The target was a tetratricopeptide repeat protein 1-like sequence from Pentapetalae, possibly a single domain: MHLNKEKYDNTVKECTKALDLNPVYIKALVRRGEAHEKLEHFEEAIADMKKILEIDPSNDQARKAIRRLEPLAAEKREMMKR

The starting design was a 72-residue minibinder: MSVKEILERMSDSERAAAIRIVSEKEAKGLSFDDALEAAVEELYPEVKGEDFEDHLIAVFIVVMEQAQKEAQ

The site was largely helical. Target residues A18, L21 and Y25 offered a hydrophobic surface to binder helix 4, which also formed salt bridges with target K17, K27 and R31. Binder helix 1 lay against target N10 and E14. All structures and binding outcomes here were predicted by computation, and none was measured.

## Trial 1: I61->M

I61->M made no appreciable difference to predicted binding, and the starting design remained the baseline. Methionine, also hydrophobic, covered target K17, A18 and L21 as isoleucine had in helix 4. The salt bridge from binder E65 to target K17 disappeared without evident cost.

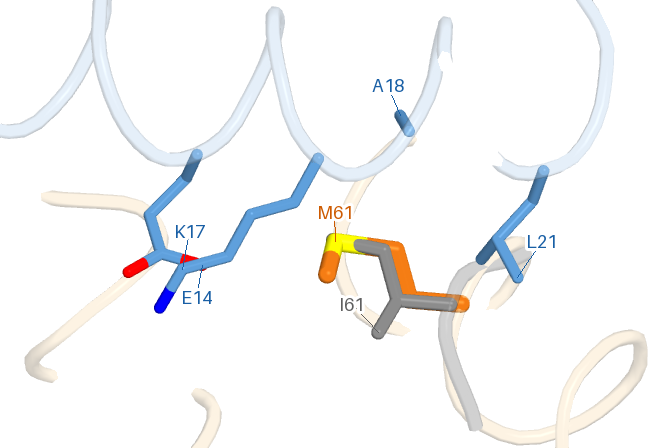
I61->M is shown with target E14, K17, A18 and L21, with the old side chain gray, the new one orange and target residues blue. Each close-up shows one of several predicted models, with close polar atoms joined by dashes; the text counts only contacts that most of the models share.

## Trial 2: E50->D

The calculation neither favored nor disfavored E50->D, which was not kept. In helix 4, glutamate had packed against target R31 and formed a salt bridge with it, whereas the shorter aspartate only grazed it. That bridge therefore appeared dispensable.

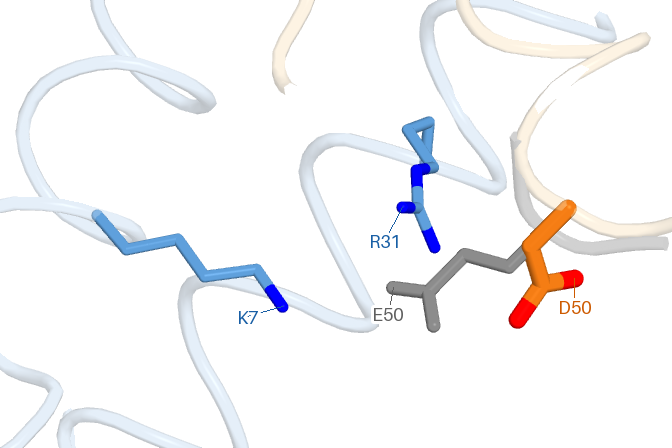
E50->D is shown with target K7 and R31.

## Trial 3: E37->Q and I61->Y

Together, E37->Q and I61->Y were predicted to impair binding. E37, in helix 3, had only brushed target K27, while I61 had rested on target K17, A18 and L21. The variant could not be placed reliably. Tyrosine may have been too bulky, but neither substitution was tested alone.

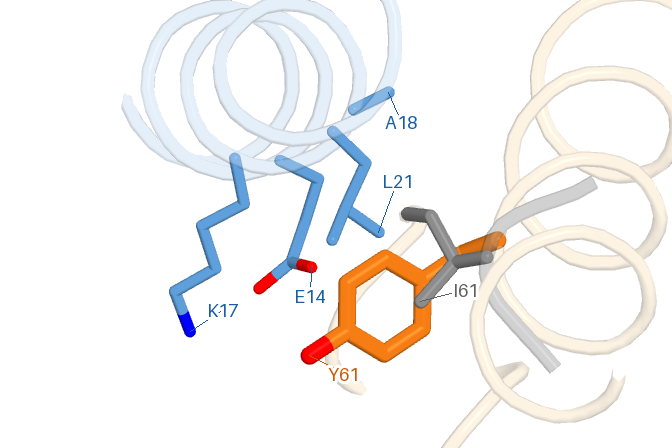
I61->Y is shown with target E14, K17, A18 and L21.

## Trial 4: L56->D

L56->D was disfavored by the calculation. This helix 4 leucine had packed against target K27, and no dependable pose emerged with aspartate. Although an acid can pair with lysine, nonpolar contact with the lysine's hydrocarbon stem may have mattered more here.

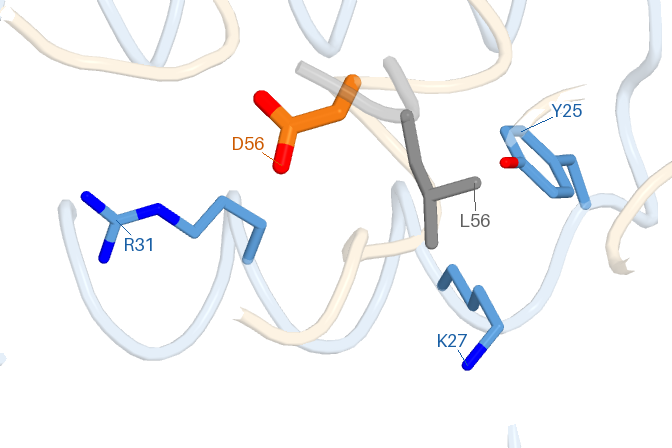
L56->D is overlaid on the earlier design's pose with target Y25, K27 and R31.

## Trial 5: E37->M and F60->Y

The pair E37->M and F60->Y came out level with the baseline in the prediction and was set aside. E37 had been marginal to target K27, whereas F60, in helix 4, had lain against target A18, L21, N22 and Y25. Tyrosine preserved an aromatic ring, which may explain the tolerance, though the variant's placement was uncertain.

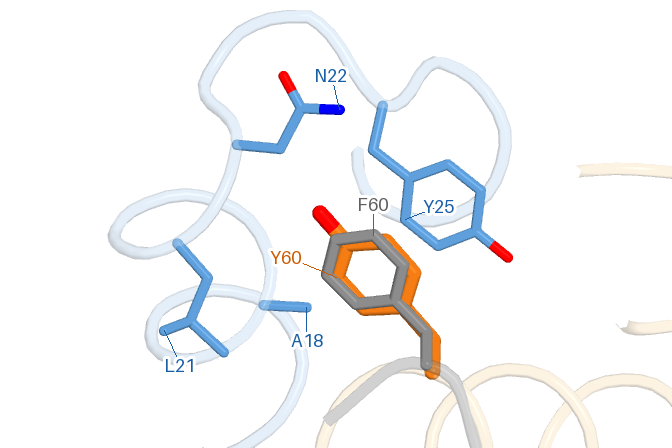
F60->Y is shown with target A18, L21, N22 and Y25.

## Trial 6: D54->R

D54->R was expected to hurt binding. The helix 4 aspartate had formed a salt bridge with target R31, and the variant's contacts could not be assigned with confidence. Arginine was both longer and oppositely charged, so crowding or repulsion could have been responsible.

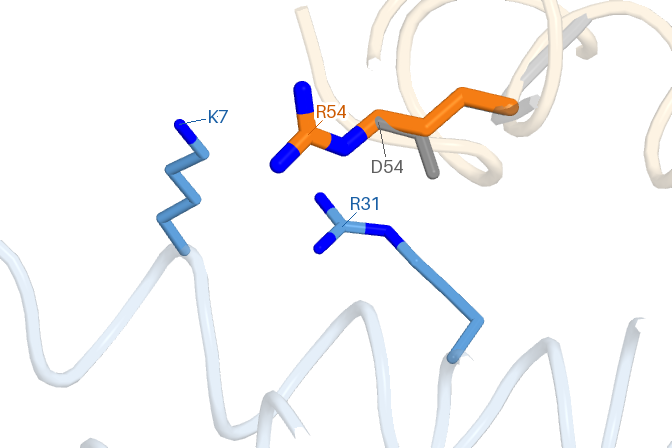
D54->R is overlaid on the earlier design's pose with target K7 and R31.

## Trial 7: E41->R

E41->R was predicted to improve binding and gave a new baseline. Neither residue at this helix 3 position made consistent contact with the target, so the contacts did not explain the gain. An indirect effect on the binder's fold or charge distribution was possible.

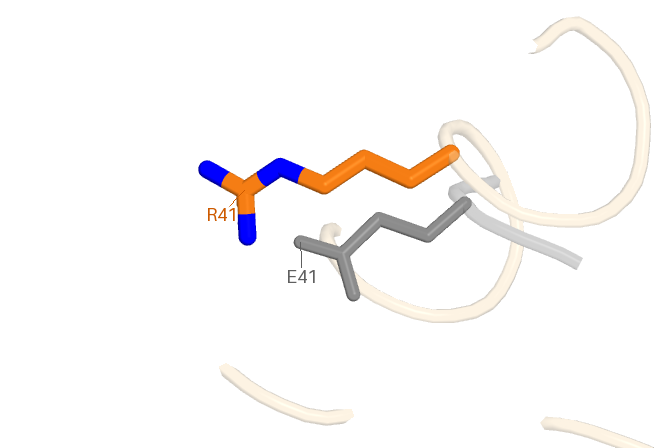
E41->R is shown with no target residue close enough to be drawn.

## Trial 8: E37->R

With E37->R, the design came out far behind in the prediction. Glutamate had sat at the edge of contact with target K27, and the variant lacked a reliable pose. A positive charge near that lysine, and one helical turn from binder R41, was plausibly repelled.

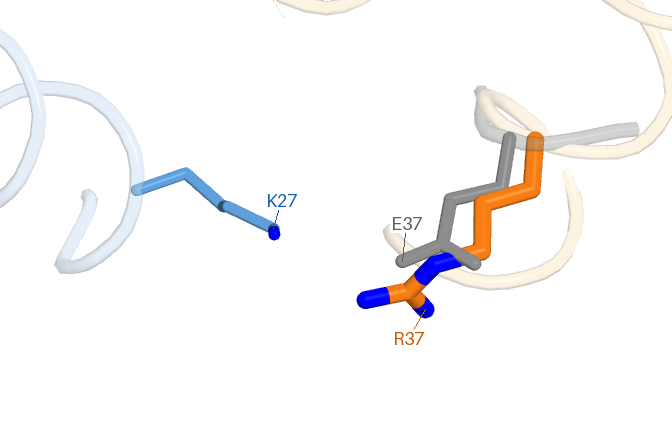
E37->R is shown with target K27.

## Trial 9: Q68->F

The calculation disfavored Q68->F. Glutamine, near the end of helix 4, had made only glancing contact with target L21. Phenylalanine might have suited a leucine neighbor, but its position was uncertain and the contacts left the loss unexplained.

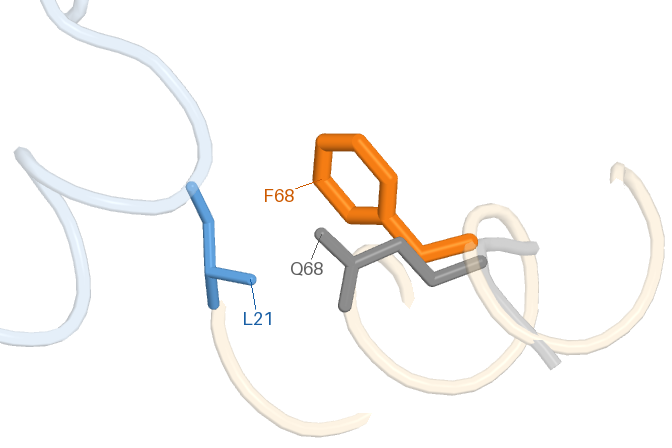
Q68->F is shown with target L21.

## Trial 10: V3->H

V3->H was predicted to impair binding severely. Valine, at the start of helix 1, had rested against target E14, and no trustworthy arrangement was found with histidine. A polar ring may have fitted poorly where an aliphatic side chain had served.

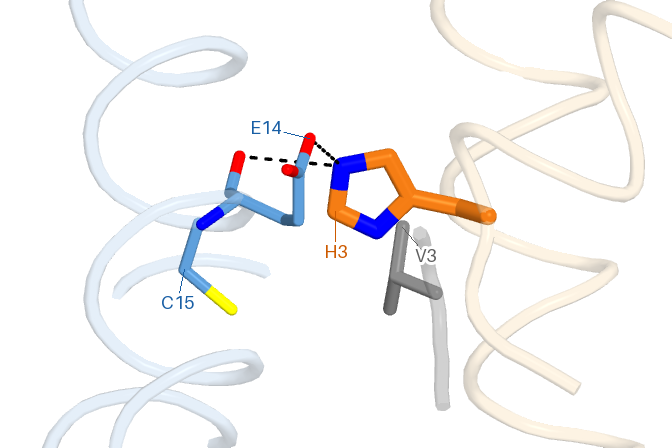
V3->H is shown with target E14 and C15.

## Trial 11: D54->E

D54->E came out behind in the prediction. Glutamate retained the charge that had paired with target R31, yet the variant's binding geometry was uncertain. Since both longer replacements at this position fared worse, aspartate's short reach probably mattered, and charge alone was insufficient.

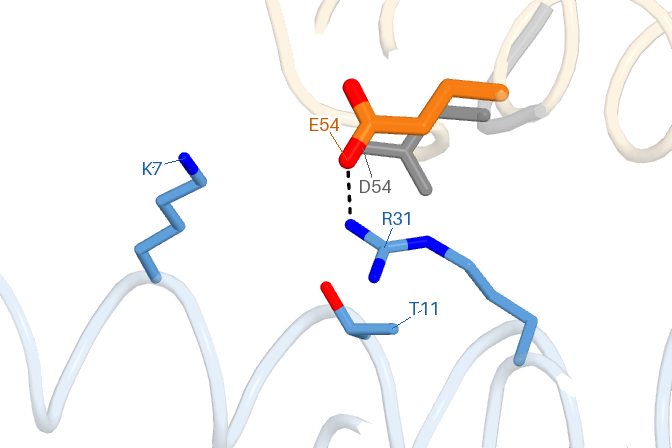
D54->E is shown with target K7, T11 and R31.

## Trial 12: E53->F and I57->M

The combination of E53->F and I57->M was strongly disfavored by the calculation. In the current baseline's helix 4, E53 had no persistent target contact, and I57 lightly touched target E14, C15, A18, K27 and A28. The variant was not reliably positioned. An exposed aromatic ring or the loss of isoleucine's branched shape could have been costly, but the effects were not separable.

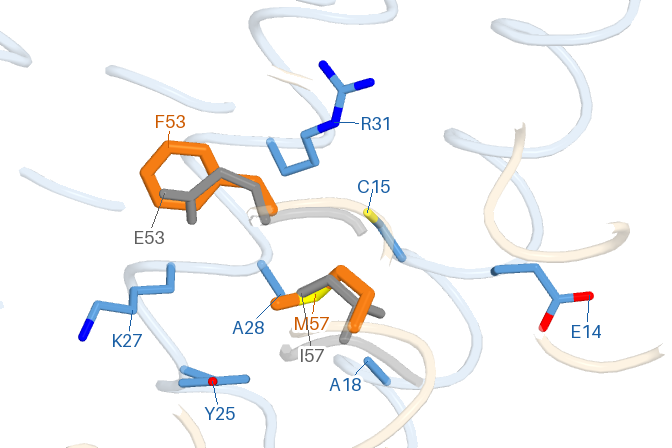
I57->M and E53->F are shown with target E14, C15, A18, Y25, K27, A28 and R31.

## Trial 13: K4->S

K4->S was predicted to improve binding greatly and was carried forward. The helix 1 lysine had packed against target E14. Serine instead hydrogen-bonded to target N10 and E14 and added a backbone hydrogen bond to N10. Binder V3 also gained a backbone hydrogen bond to N10, binder S2 packed against N10, and binder E50 reached target Y8.

The small polar residue apparently let the start of the helix settle closer to the target, outweighing any attraction between lysine and E14.

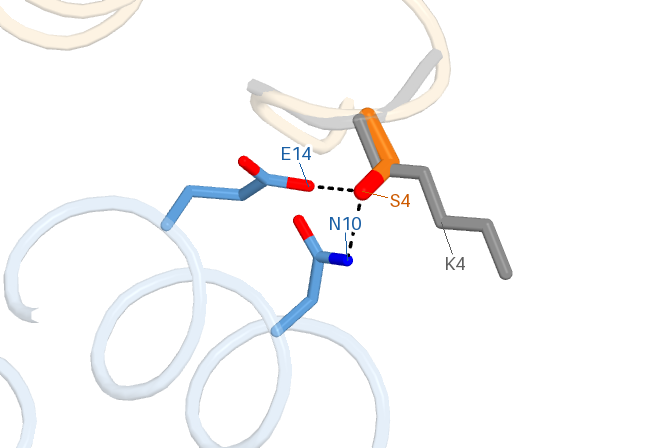
K4->S is shown with target N10 and E14.

## Trial 14: D33->E

D33->E was expected to hurt binding substantially. In helix 3, aspartate had just grazed target Y25, whereas glutamate packed against target K27 and formed a salt bridge with it. Binder S4 gained packing on target E14, but the backbone hydrogen bonds from binder V3 and S4 to target N10 were lost, as was S2's contact there. The new bridge may have shifted the binder at the expense of more valuable interactions.

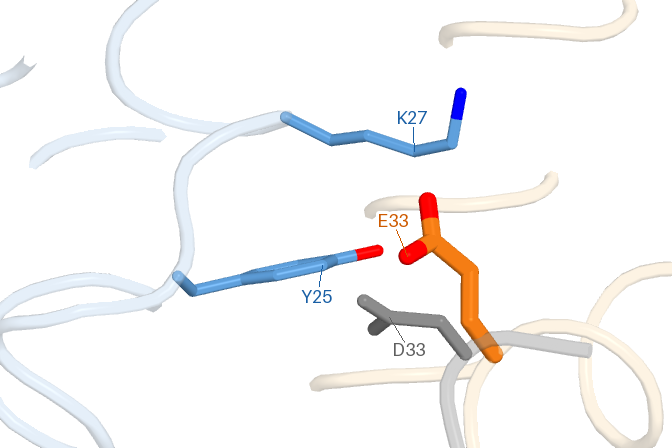
D33->E is shown with target Y25 and K27.

## Trial 15: S2->T and Q68->R

S2->T with Q68->R came out ahead in the prediction, and both entered the baseline. Threonine, in the N-terminal loop, kept serine's contact with target N10. Arginine packed against target L21, which glutamine had scarcely reached, and binder E65 joined it there. Target K7 switched its salt bridge from binder E50 to D54. Fuller coverage of L21 may have helped, but neither substitution could be credited alone.

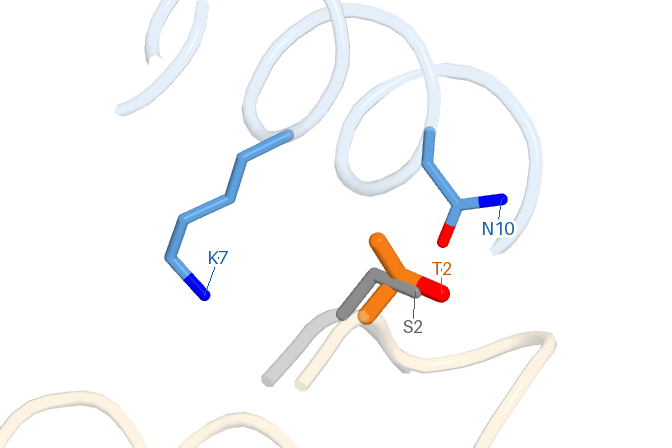
S2->T is shown with target K7 and N10.

## Trial 16: V3->I

The calculation favored V3->I, which was retained. Isoleucine preserved the backbone hydrogen bond to target N10 and the packing against E14, and extended to target T11. Its extra carbon probably filled available space while keeping the branched, nonpolar character that histidine had lacked.

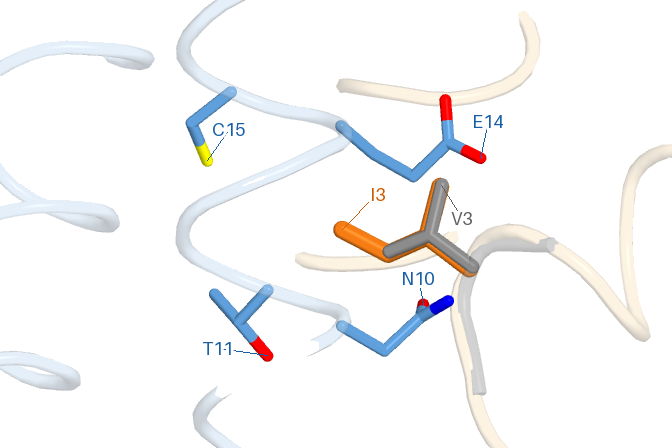
V3->I is shown with target N10, T11, E14 and C15.

## Trial 17: E37->D

E37->D was expected neither to help nor to hurt, and was not adopted. By this stage E37 formed a salt bridge with target K27, which the shorter aspartate hardly reached. The bridge itself thus seemed to contribute little.

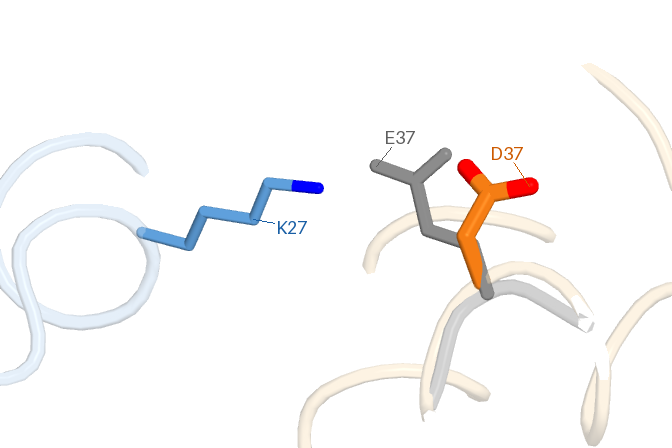
E37->D is shown with target K27.

## Final design

The best design combined S2->T, V3->I, K4->S, E41->R and Q68->R. It came out far ahead of the start in the prediction, with a confidently modelled interface.

Its sequence was: MTISEILERMSDSERAAAIRIVSEKEAKGLSFDDALEAAVRELYPEVKGEDFEDHLIAVFIVVMEQARKEAQ

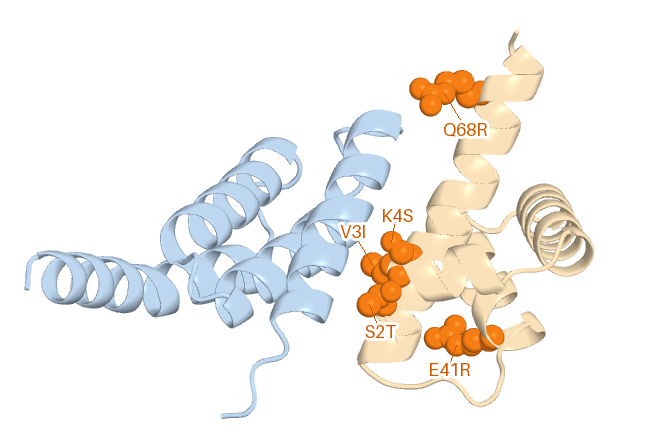
The final complex is shown with the target pale blue, the binder pale orange and the side chains that differ from the start as orange spheres.

## What the target favored

The predictions favored a binder N-terminus held closely against target N10, T11 and E14. This called for a small hydrogen-bonding serine at position 4, a branched aliphatic residue at position 3, preferably isoleucine, and intact backbone hydrogen bonds to N10.

Helix 4 supplied the hydrophobic face. Binder L56 lay on target K27, I57 on C15 and A28, F60 on A18, N22 and Y25, and I61 and M64 on L21. Methionine was tolerated at position 61, as was tyrosine at position 60 within a paired substitution. The predictions preferred a short aspartate at binder position 54, paired with target K7 and R31, whereas the salt bridges from binder E37, E50 and E65 appeared less important. Arginine at position 41 was favored for unclear reasons.

The calculations argued against histidine at binder position 3, arginine at 37, longer charged residues at 54, aspartate at 56 and phenylalanine at 68. They also disfavored glutamate at 33, whose new salt bridge came with the loss of backbone hydrogen bonds to target N10.